A largely helical protein surface, with nonpolar side chains lying among hydroxyl and charged groups, poses a double problem: a binder must cover the greasy parts closely without stranding the polar ones away from water or a partner. Such was the site considered here, on the CRISPR-associated endoribonuclease Cas2 from Actinomycetota, and the binder was a nanobody. Every structure and binding outcome described below was predicted by computation, and none was measured.

The target had the sequence: MARRRYLLAYDIRDERRLRAVANCVEGYGHRMQYSVFICDLSPAELVFLRTDIDQLICHSEDSIMLIDLGSSDNPSGIVFLGRHQRLPDRGATII

The starting nanobody was: QVQLVESGGGVVQAGGSLRLSCAASGSNIKDYIWAWYRQAPGNVRRLVAAIGPDGSDANYEDSVRGRFTISRDNAENTVSLQMNSLKPEDTAIYYCNVIKDDDDQGELTSSWGQGTQVTVSS

The predicted pose of the binder on its target:
């Protein structure tokens, strides 16, 4: 039910796998930096994301970091310096 | 340790329907994610559908979206998979499992049941 916000960062050592992982994660979240995404996921969606990534990476070479940022608010520790993407709204409203 | 028993498989014609069921015993799993997997001959076990603890968040692989419906009954400690508009490519052994979202949950994924065979003939 409740979606939680995750920061997903990856370090993929092969260009073909890098493109595959990026394409996969774009289906789940919003790109913040070259290899960093914000994903708002339900528990079921998280299981699918982890399963999809697990099938794409080379476990001995590649690294994925997934950080739970909470269910309702932007963590107070997120600070942007320089050029950056805006954090996505959890429930966008068009006024 | 959670014990899982799948049932409801069988042989059905293309376009038909089946309802799979999985019962859990041994531990309280109300806070776990239920998932259905399938394994066709010569292939790896693949995630088909998953449903979160409160039963309102379900997700499906693309090939079954709109045809399959996962549901859970926490009072009966069961999960079901309603499979409609079945195709020959849905032929597989179907397995259920439960997932706790943390790093130490390998035990539950290593406790697969025997599965239930679904065969869809053309």
């Amino acid at each position: 039910m409740a979606r939680r916000r995750y920061l997903l960062a990856y370090d993929i050592r092969d260009e073909r796998r890098l493109r595959a992982v990026a394409n996969c994660v774009e289906g789940y979240g919003h790109r913040m930096q070259y290899s960093v995404f914000i994903c708002d996921l339900s528990p079921a969606e998280l299981v699918f994301l982890r399963t999809d990534i697990d099938q794409l990476i080379c476990h001995s070479e590649d690294s994925i970091m997934l950080i739970d940022l909470g269910s309702s608010d932007n963590p107070s520790g997120i600070v942007f310096l320089g050029r950056h993407q805006r954090l996505p709204d959890r429930g966008a409203t068009i006024i | 340790q959670v014990q899982l028993v799948e049932s409801g498989g069988g042989v059905v014609q293309a376009g038909g329907s089946l309802r799979l069921s999985c019962a859990a015993s041994g531990s309280n799993i109300k806070d776990y994610i239920w998932a259905w997997y399938r394994q066709a001959p010569g292939n790896v076990r693949r995630l088909v559908a998953a449903i979160g603890p409160d039963g309102s968040d379900a997700n499906y692989e693309d090939s079954v979206r709109g045809r399959f419906t996962i549901s859970r009954d926490n009072a009966e400690n069961t999960v079901s998979l309603q499979m409609n508009s079945l195709k020959p490519e849905d032929t597989a052994i179907y397995y259920c499992n439960v997932i706790k979202d943390d790093d130490d949950q390998g035990e539950l994924t290593s406790s697969w049941g025997q599965g239930t065979q679904v065969t869809v003939s053309s």

Residues were numbered sequentially along each chain, without an antibody numbering scheme. In the starting model, the nanobody's first two binding loops, CDR1 and CDR2, met the target around Ser42, Pro43 and Ala44, at the beginning of a helix. Framework Leu47 lay farther along, against target Val47, Phe48 and Thr51, and Ile99 of CDR3 also reached Val47. Each variant was made from the current lead and compared with it.

Asp104→Ser, in CDR3, was predicted to be tolerated, with no advantage. The aspartate had no consistent partner, and the serine only grazed target Arg50, so this charge seemed to contribute little. The starting design remained the lead.

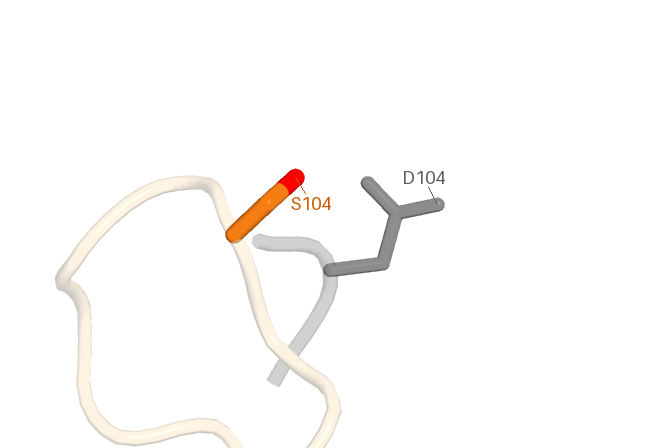
Asp104→Ser, with the old binder laid onto the new pose, shows the old side chain in gray and the new in orange; target residues, blue in close-ups, are too distant to appear here. Here and below, any dashes link polar atoms that lie close in one sampled model; the text counts only contacts that most of the models share.

Asp57→Met, in CDR2, underperformed severely in silico. The aspartate had rested against target Ser42 and formed hydrogen bonds to that residue and the backbone of Ala44. With methionine, the nanobody could not be placed reliably, probably because a thioether cannot replace a carboxylate in these bonds.

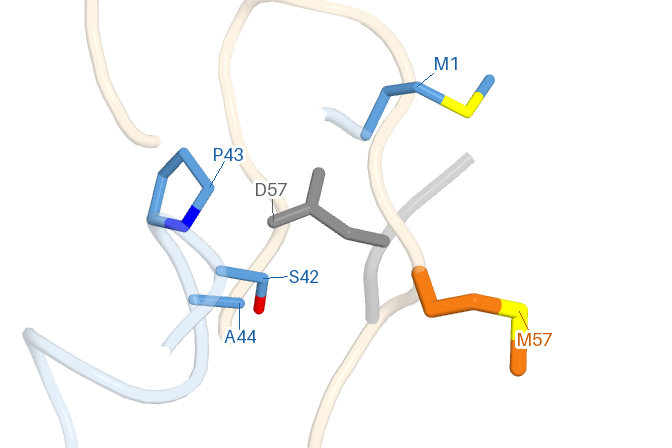
Asp57→Met is laid onto the earlier pose, beside target Met1, Ser42, Pro43 and Ala44.

Asp54→Gly, also in CDR2, was predicted to be damaging. Contact with target Met1 disappeared along with the side chain. Glycine also removed a charge and may have loosened the loop, so several causes were possible.

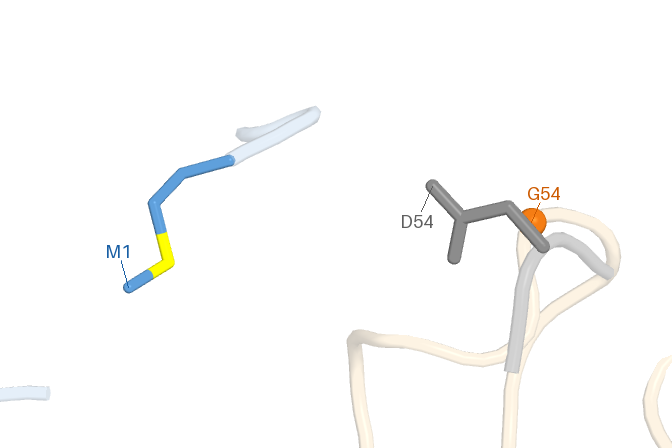
Asp54→Gly is shown with target Met1.

For Ala58→Leu in CDR2, the prediction was strongly damaging. Alanine had just brushed target Ala44, and the leucine variant yielded no dependable model of the complex. The larger side chain may have disturbed the fit of the loop beside the nanobody's Asp57.

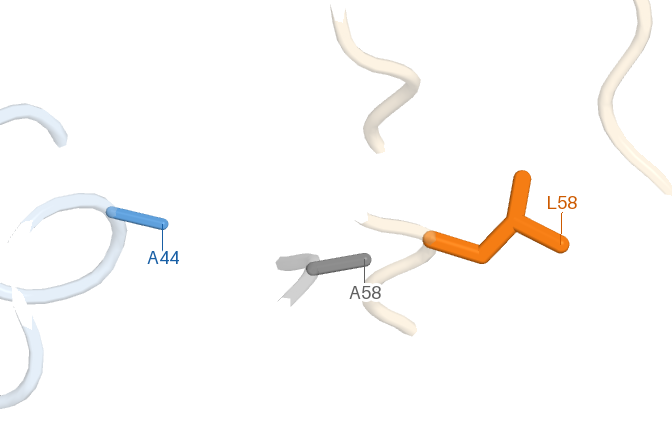
Ala58→Leu is shown with target Ala44.

Asp54→Asn underperformed the current lead in silico. Although asparagine is nearly the same shape as aspartate, it too lost the contact with target Met1. Together with the glycine result, this suggested that charge mattered more here than volume.

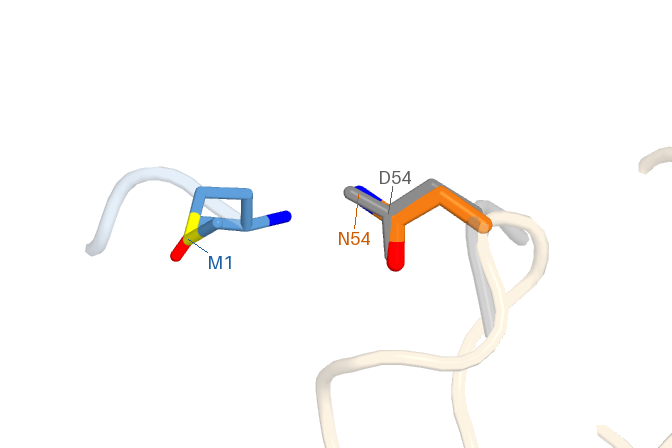
Asp54→Asn appears beside target Met1.

Pro53→Trp, in CDR2, was predicted to be highly damaging. The proline had sat against target Pro43, whereas tryptophan left the binding arrangement uncertain. An indole was plausibly too large for this spot, and the loop also lost proline's backbone restraint.

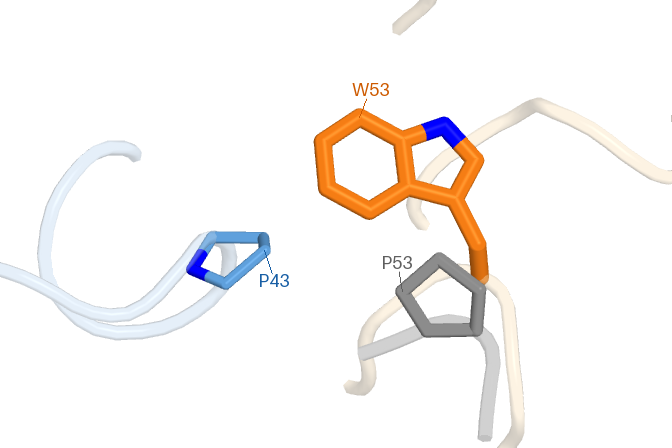
Pro53→Trp is shown with target Pro43.

Asp54→Glu performed about as well as the lead in silico and was not adopted. Glutamate kept only a glancing contact with target Met1, yet avoided the penalty seen with glycine and asparagine. A preference for negative charge would fit all three results, although no salt bridge was identified.

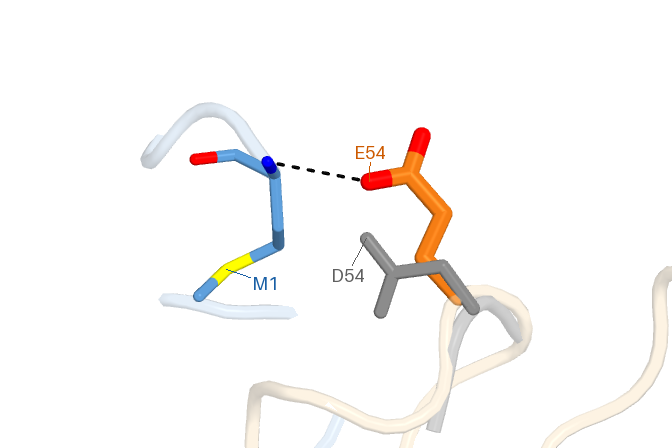
Asp54→Glu appears with target Met1.

Ile33→Val, in CDR1, outperformed the starting design in silico and became the current lead. Both residues lay against target Pro43 and Val47, so the contacts did not explain the gain. Valine keeps the β-branched shape with one carbon fewer and may simply have fitted more comfortably.

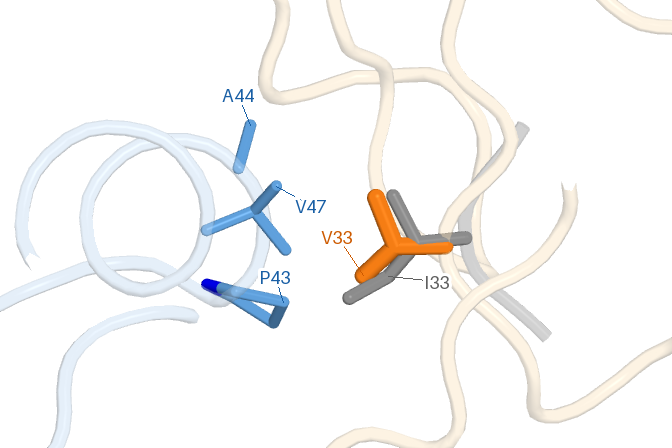
Ile33→Val is shown among target Pro43, Ala44 and Val47.

Asp101→Met, in CDR3, was predicted to be neutral, and the lead was unchanged. Aspartate had contacted target Pro43; methionine kept that contact and extended to Leu46. A flexible nonpolar chain suits such neighbors, but the added contact brought no evident benefit.

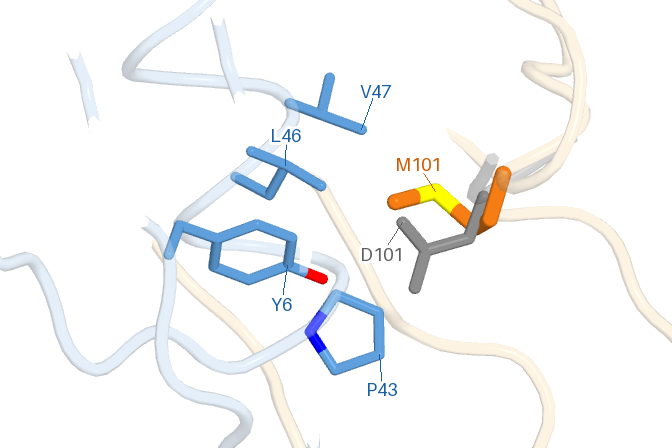
Asp101→Met is shown with target Tyr6, Pro43, Leu46 and Val47.

Ala50→Asp, in CDR2, underperformed by a wide margin in silico. The alanine methyl had nestled against target Ala44 and Phe48, and no trustworthy complex emerged with aspartate. Burying a carboxylate against these nonpolar groups, near target Glu45, was probably costly.

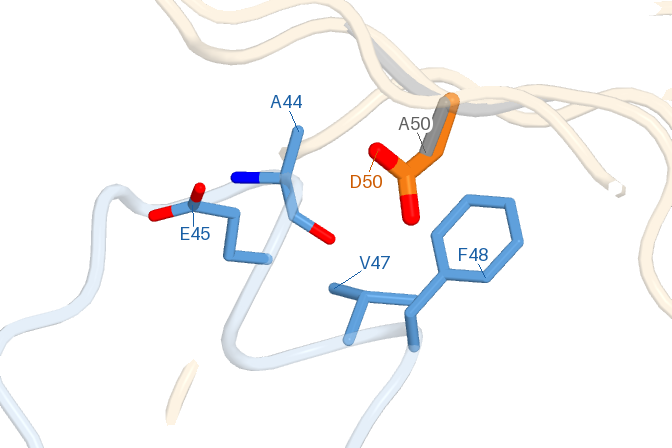
Ala50→Asp is laid onto the earlier pose, with target Ala44, Glu45, Val47 and Phe48.

Gly52→Ile, in the same loop, was predicted to be severely damaging. Glycine had skimmed target Pro43 and Ala44, while the isoleucine variant had no well-defined placement. The loop apparently passed too close to the helix to admit a branched side chain.

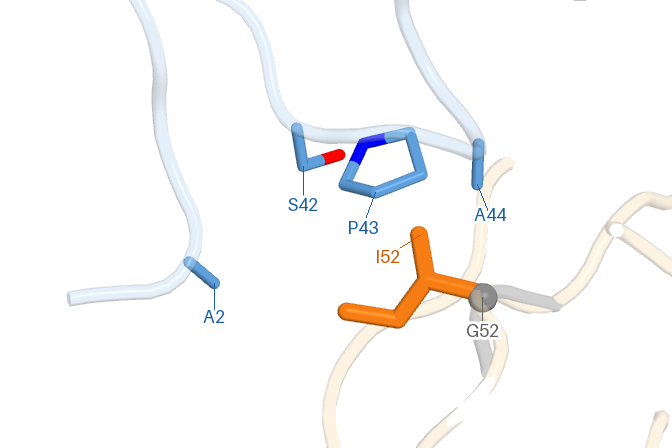
Gly52→Ile is laid onto the earlier pose, with target Ala2, Ser42, Pro43 and Ala44.

Gly106→Tyr, in CDR3, was tolerated in the prediction but gave no gain and was not retained. A marginal contact with target Arg50 became a substantial one. Aromatic rings often pair well with arginine, though here the loss of glycine's flexibility may have offset any benefit.

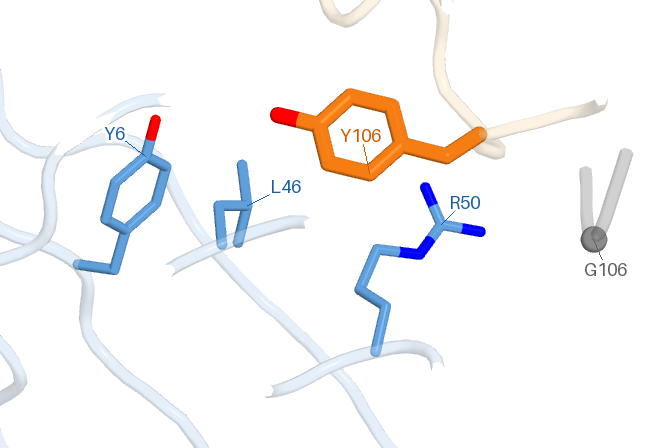
Gly106→Tyr is shown with target Tyr6, Leu46 and Arg50, the old binder laid onto the new pose.

Ala58→Thr/Asp101→Met, spanning CDR2 and CDR3, was predicted to be advantageous, and both substitutions joined Val33 in the current lead. Threonine, like alanine, only brushed target Ala44, and it was accommodated where the larger leucine had not been. Position 101 exchanged target Pro43 for Leu46 and Val47, natural partners for methionine. The nanobody's Asp57 sat less snugly against target Ser42 but kept its hydrogen bond. Because Met101 alone had been neutral and Thr58 was not tried alone, the gain could be assigned only to the pair.

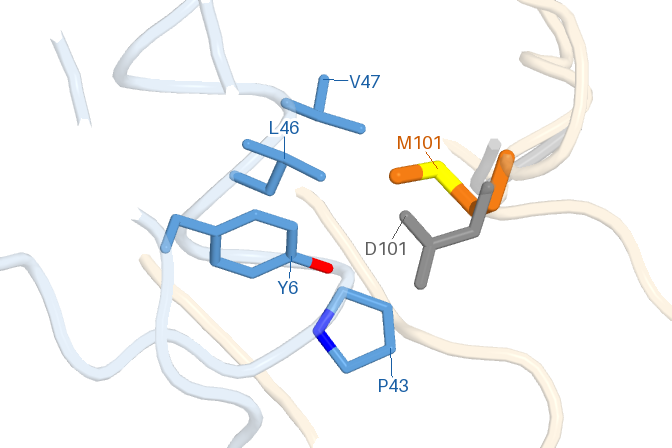
Asp101→Met appears among target Tyr6, Pro43, Leu46 and Val47.

Ser56→Ala/Asp57→Tyr, in CDR2, greatly underperformed that lead in silico. Ser56 had made only faint contact with target Met1, whereas Asp57 had lain against Met1 and Ala44 and hydrogen-bonded to Ser42 and the Ala44 backbone. The variant could not be positioned with confidence. Given the earlier methionine result at position 57, loss of the aspartate was the likelier cause, although Ala56 may have contributed.

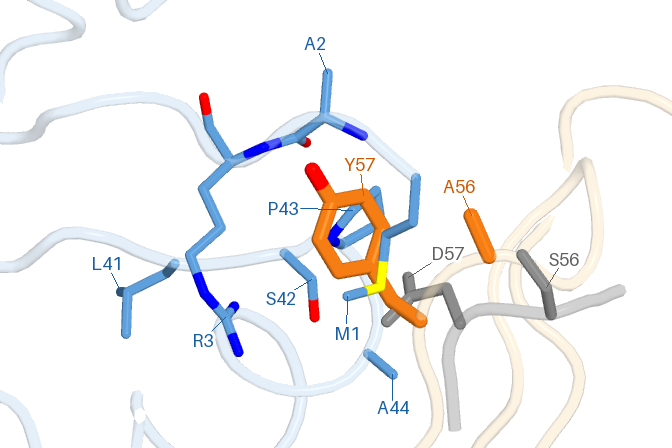
Ser56→Ala/Asp57→Tyr is laid onto the earlier pose, near target residues including Met1, Ser42, Pro43 and Ala44.

Asp103→Glu, in CDR3, made no appreciable difference in silico, and the lead stood. Neither acid engaged the target consistently, so an extra methylene apparently brought the charge no useful partner.

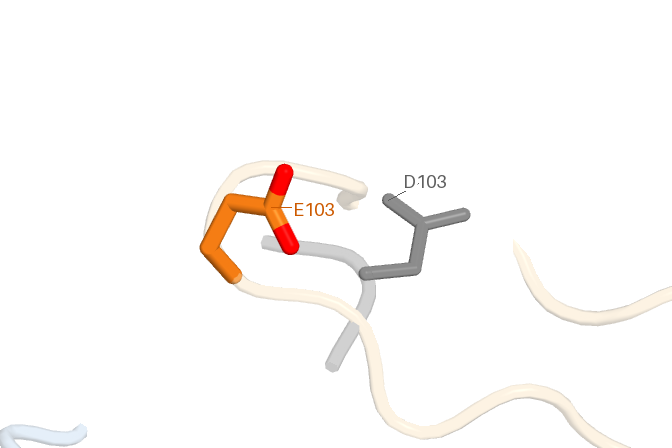
Asp103→Glu is shown with the old binder laid onto the new pose and no target residue near enough to draw.

Asn59→Pro, in CDR2, was predicted to be damaging. Asparagine had rested on target Ala44 and Phe48; proline met Ser42, Ala44 and Glu45, and the nanobody shifted. Its Val33 moved from target Pro43 and Val47 to Ala44 and Phe48, its Ala35 reached Phe48, and its Leu47 lost Val47. Proline's constrained backbone may have forced this less favorable alignment along the helix.

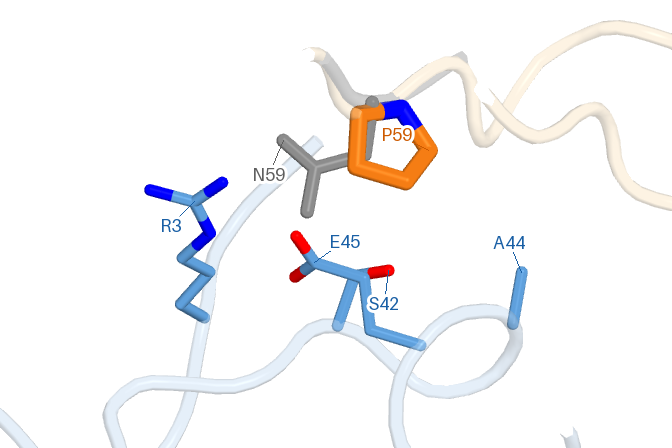
Asn59→Pro is shown with target Arg3, Ser42, Ala44 and Glu45, the old binder laid onto the new pose.

Asp103→Phe, in CDR3, outperformed the current lead in silico and was carried forward. Where aspartate had found no steady partner, the phenyl ring settled against target Leu46 on the helix and Tyr6, Leu66 and Asp68 on the strands. Elsewhere, framework Tyr37 came against target Thr51 and hydrogen-bonded to it, and the nanobody's Ile99 gained target Arg50, while its Met101 lost Val47. Since glutamate had changed nothing at position 103, the benefit probably came from covering a mostly nonpolar patch with a ring, perhaps helped by these accompanying adjustments.

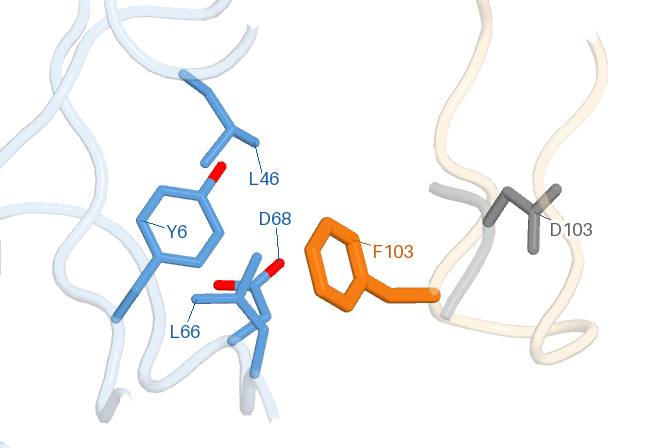
Asp103→Phe is shown with target Tyr6, Leu46, Leu66 and Asp68, the old binder laid onto the new pose.

Asp57→Glu/Leu108→Tyr, in CDR2 and CDR3, underperformed in silico. Glutamate touched target Ser42 but lacked aspartate's hydrogen bonds and its contact with Ala44. Tyrosine lay against target Arg50 as leucine had, while the nanobody's Ile99 lost that arginine. The longer acid may have overshot its partners, but the effects of the two substitutions could not be separated.

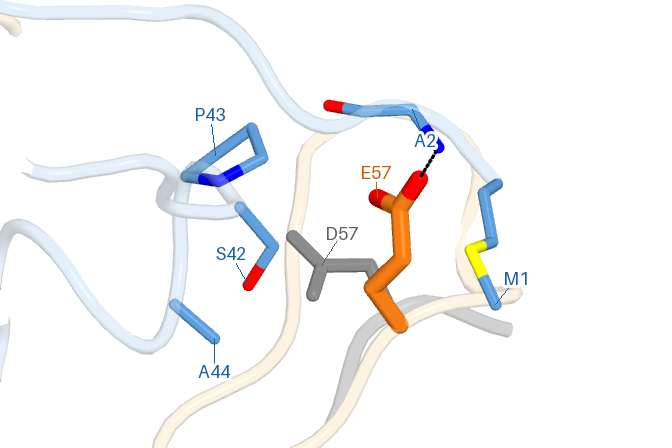
Asp57→Glu is shown with target Met1, Ala2, Ser42, Pro43 and Ala44.

Lys30→Ser/Trp34→Met, in CDR1, was predicted to be damaging. Neither position held a steady contact with the target before or after, so direct contacts offered no explanation. The nanobody's Ile99 again parted from target Arg50, which hinted at an indirect effect on how the loops were supported.

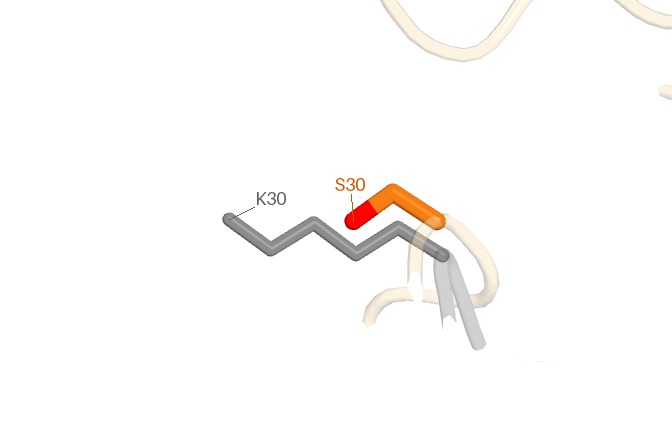
Lys30→Ser is shown with no target residue near enough to draw.

The best design overall thus carried Ile33→Val/Ala58→Thr/Asp101→Met/Asp103→Phe. It far outperformed the starting nanobody in silico, and its interface was predicted with confidence.

Its sequence was: QVQLVESGGGVVQAGGSLRLSCAASGSNIKDYVWAWYRQAPGNVRRLVAAIGPDGSDTNYEDSVRGRFTISRDNAENTVSLQMNSLKPEDTAIYYCNVIKMDFDQGELTSSWGQGTQVTVSS

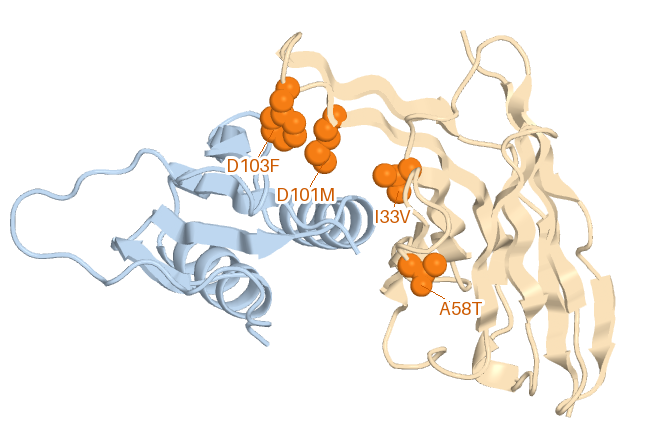
The final complex is shown with the target in pale blue, the nanobody in pale orange and the side chains that differ from the start as orange spheres.

At the beginning of the target helix, the predictions favored a compact, precisely fitted binder surface. The nanobody's Asp57 supplied hydrogen bonds to target Ser42 and the Ala44 backbone, and every variant that replaced it fared worse. Its Ala50, Gly52 and Pro53 suited the close approach to the helix, Asn59 lay across target Ala44 and Phe48, and position 54 did best with an acid. Valine was preferred to isoleucine at position 33, against target Pro43 and Val47.

Farther along, the favored design offered larger, mostly nonpolar side chains. Framework Leu47 covered target Val47, Phe48 and Thr51, while the nanobody's Tyr37 and Arg45 backbone hydrogen-bonded to target Thr51 and Gln55, respectively; these framework positions were not varied. In CDR3, Ile99, Met101 and Leu108 gathered around target Arg50, although Met101 had been advantageous only together with Thr58. An aromatic ring at position 103 extended the interface onto target Tyr6, Leu46, Leu66 and Asp68. The predictions argued against bulky residues at binder positions 52, 53 and 58, an acid at 50, proline at 59, and replacing Lys30 and Trp34 together.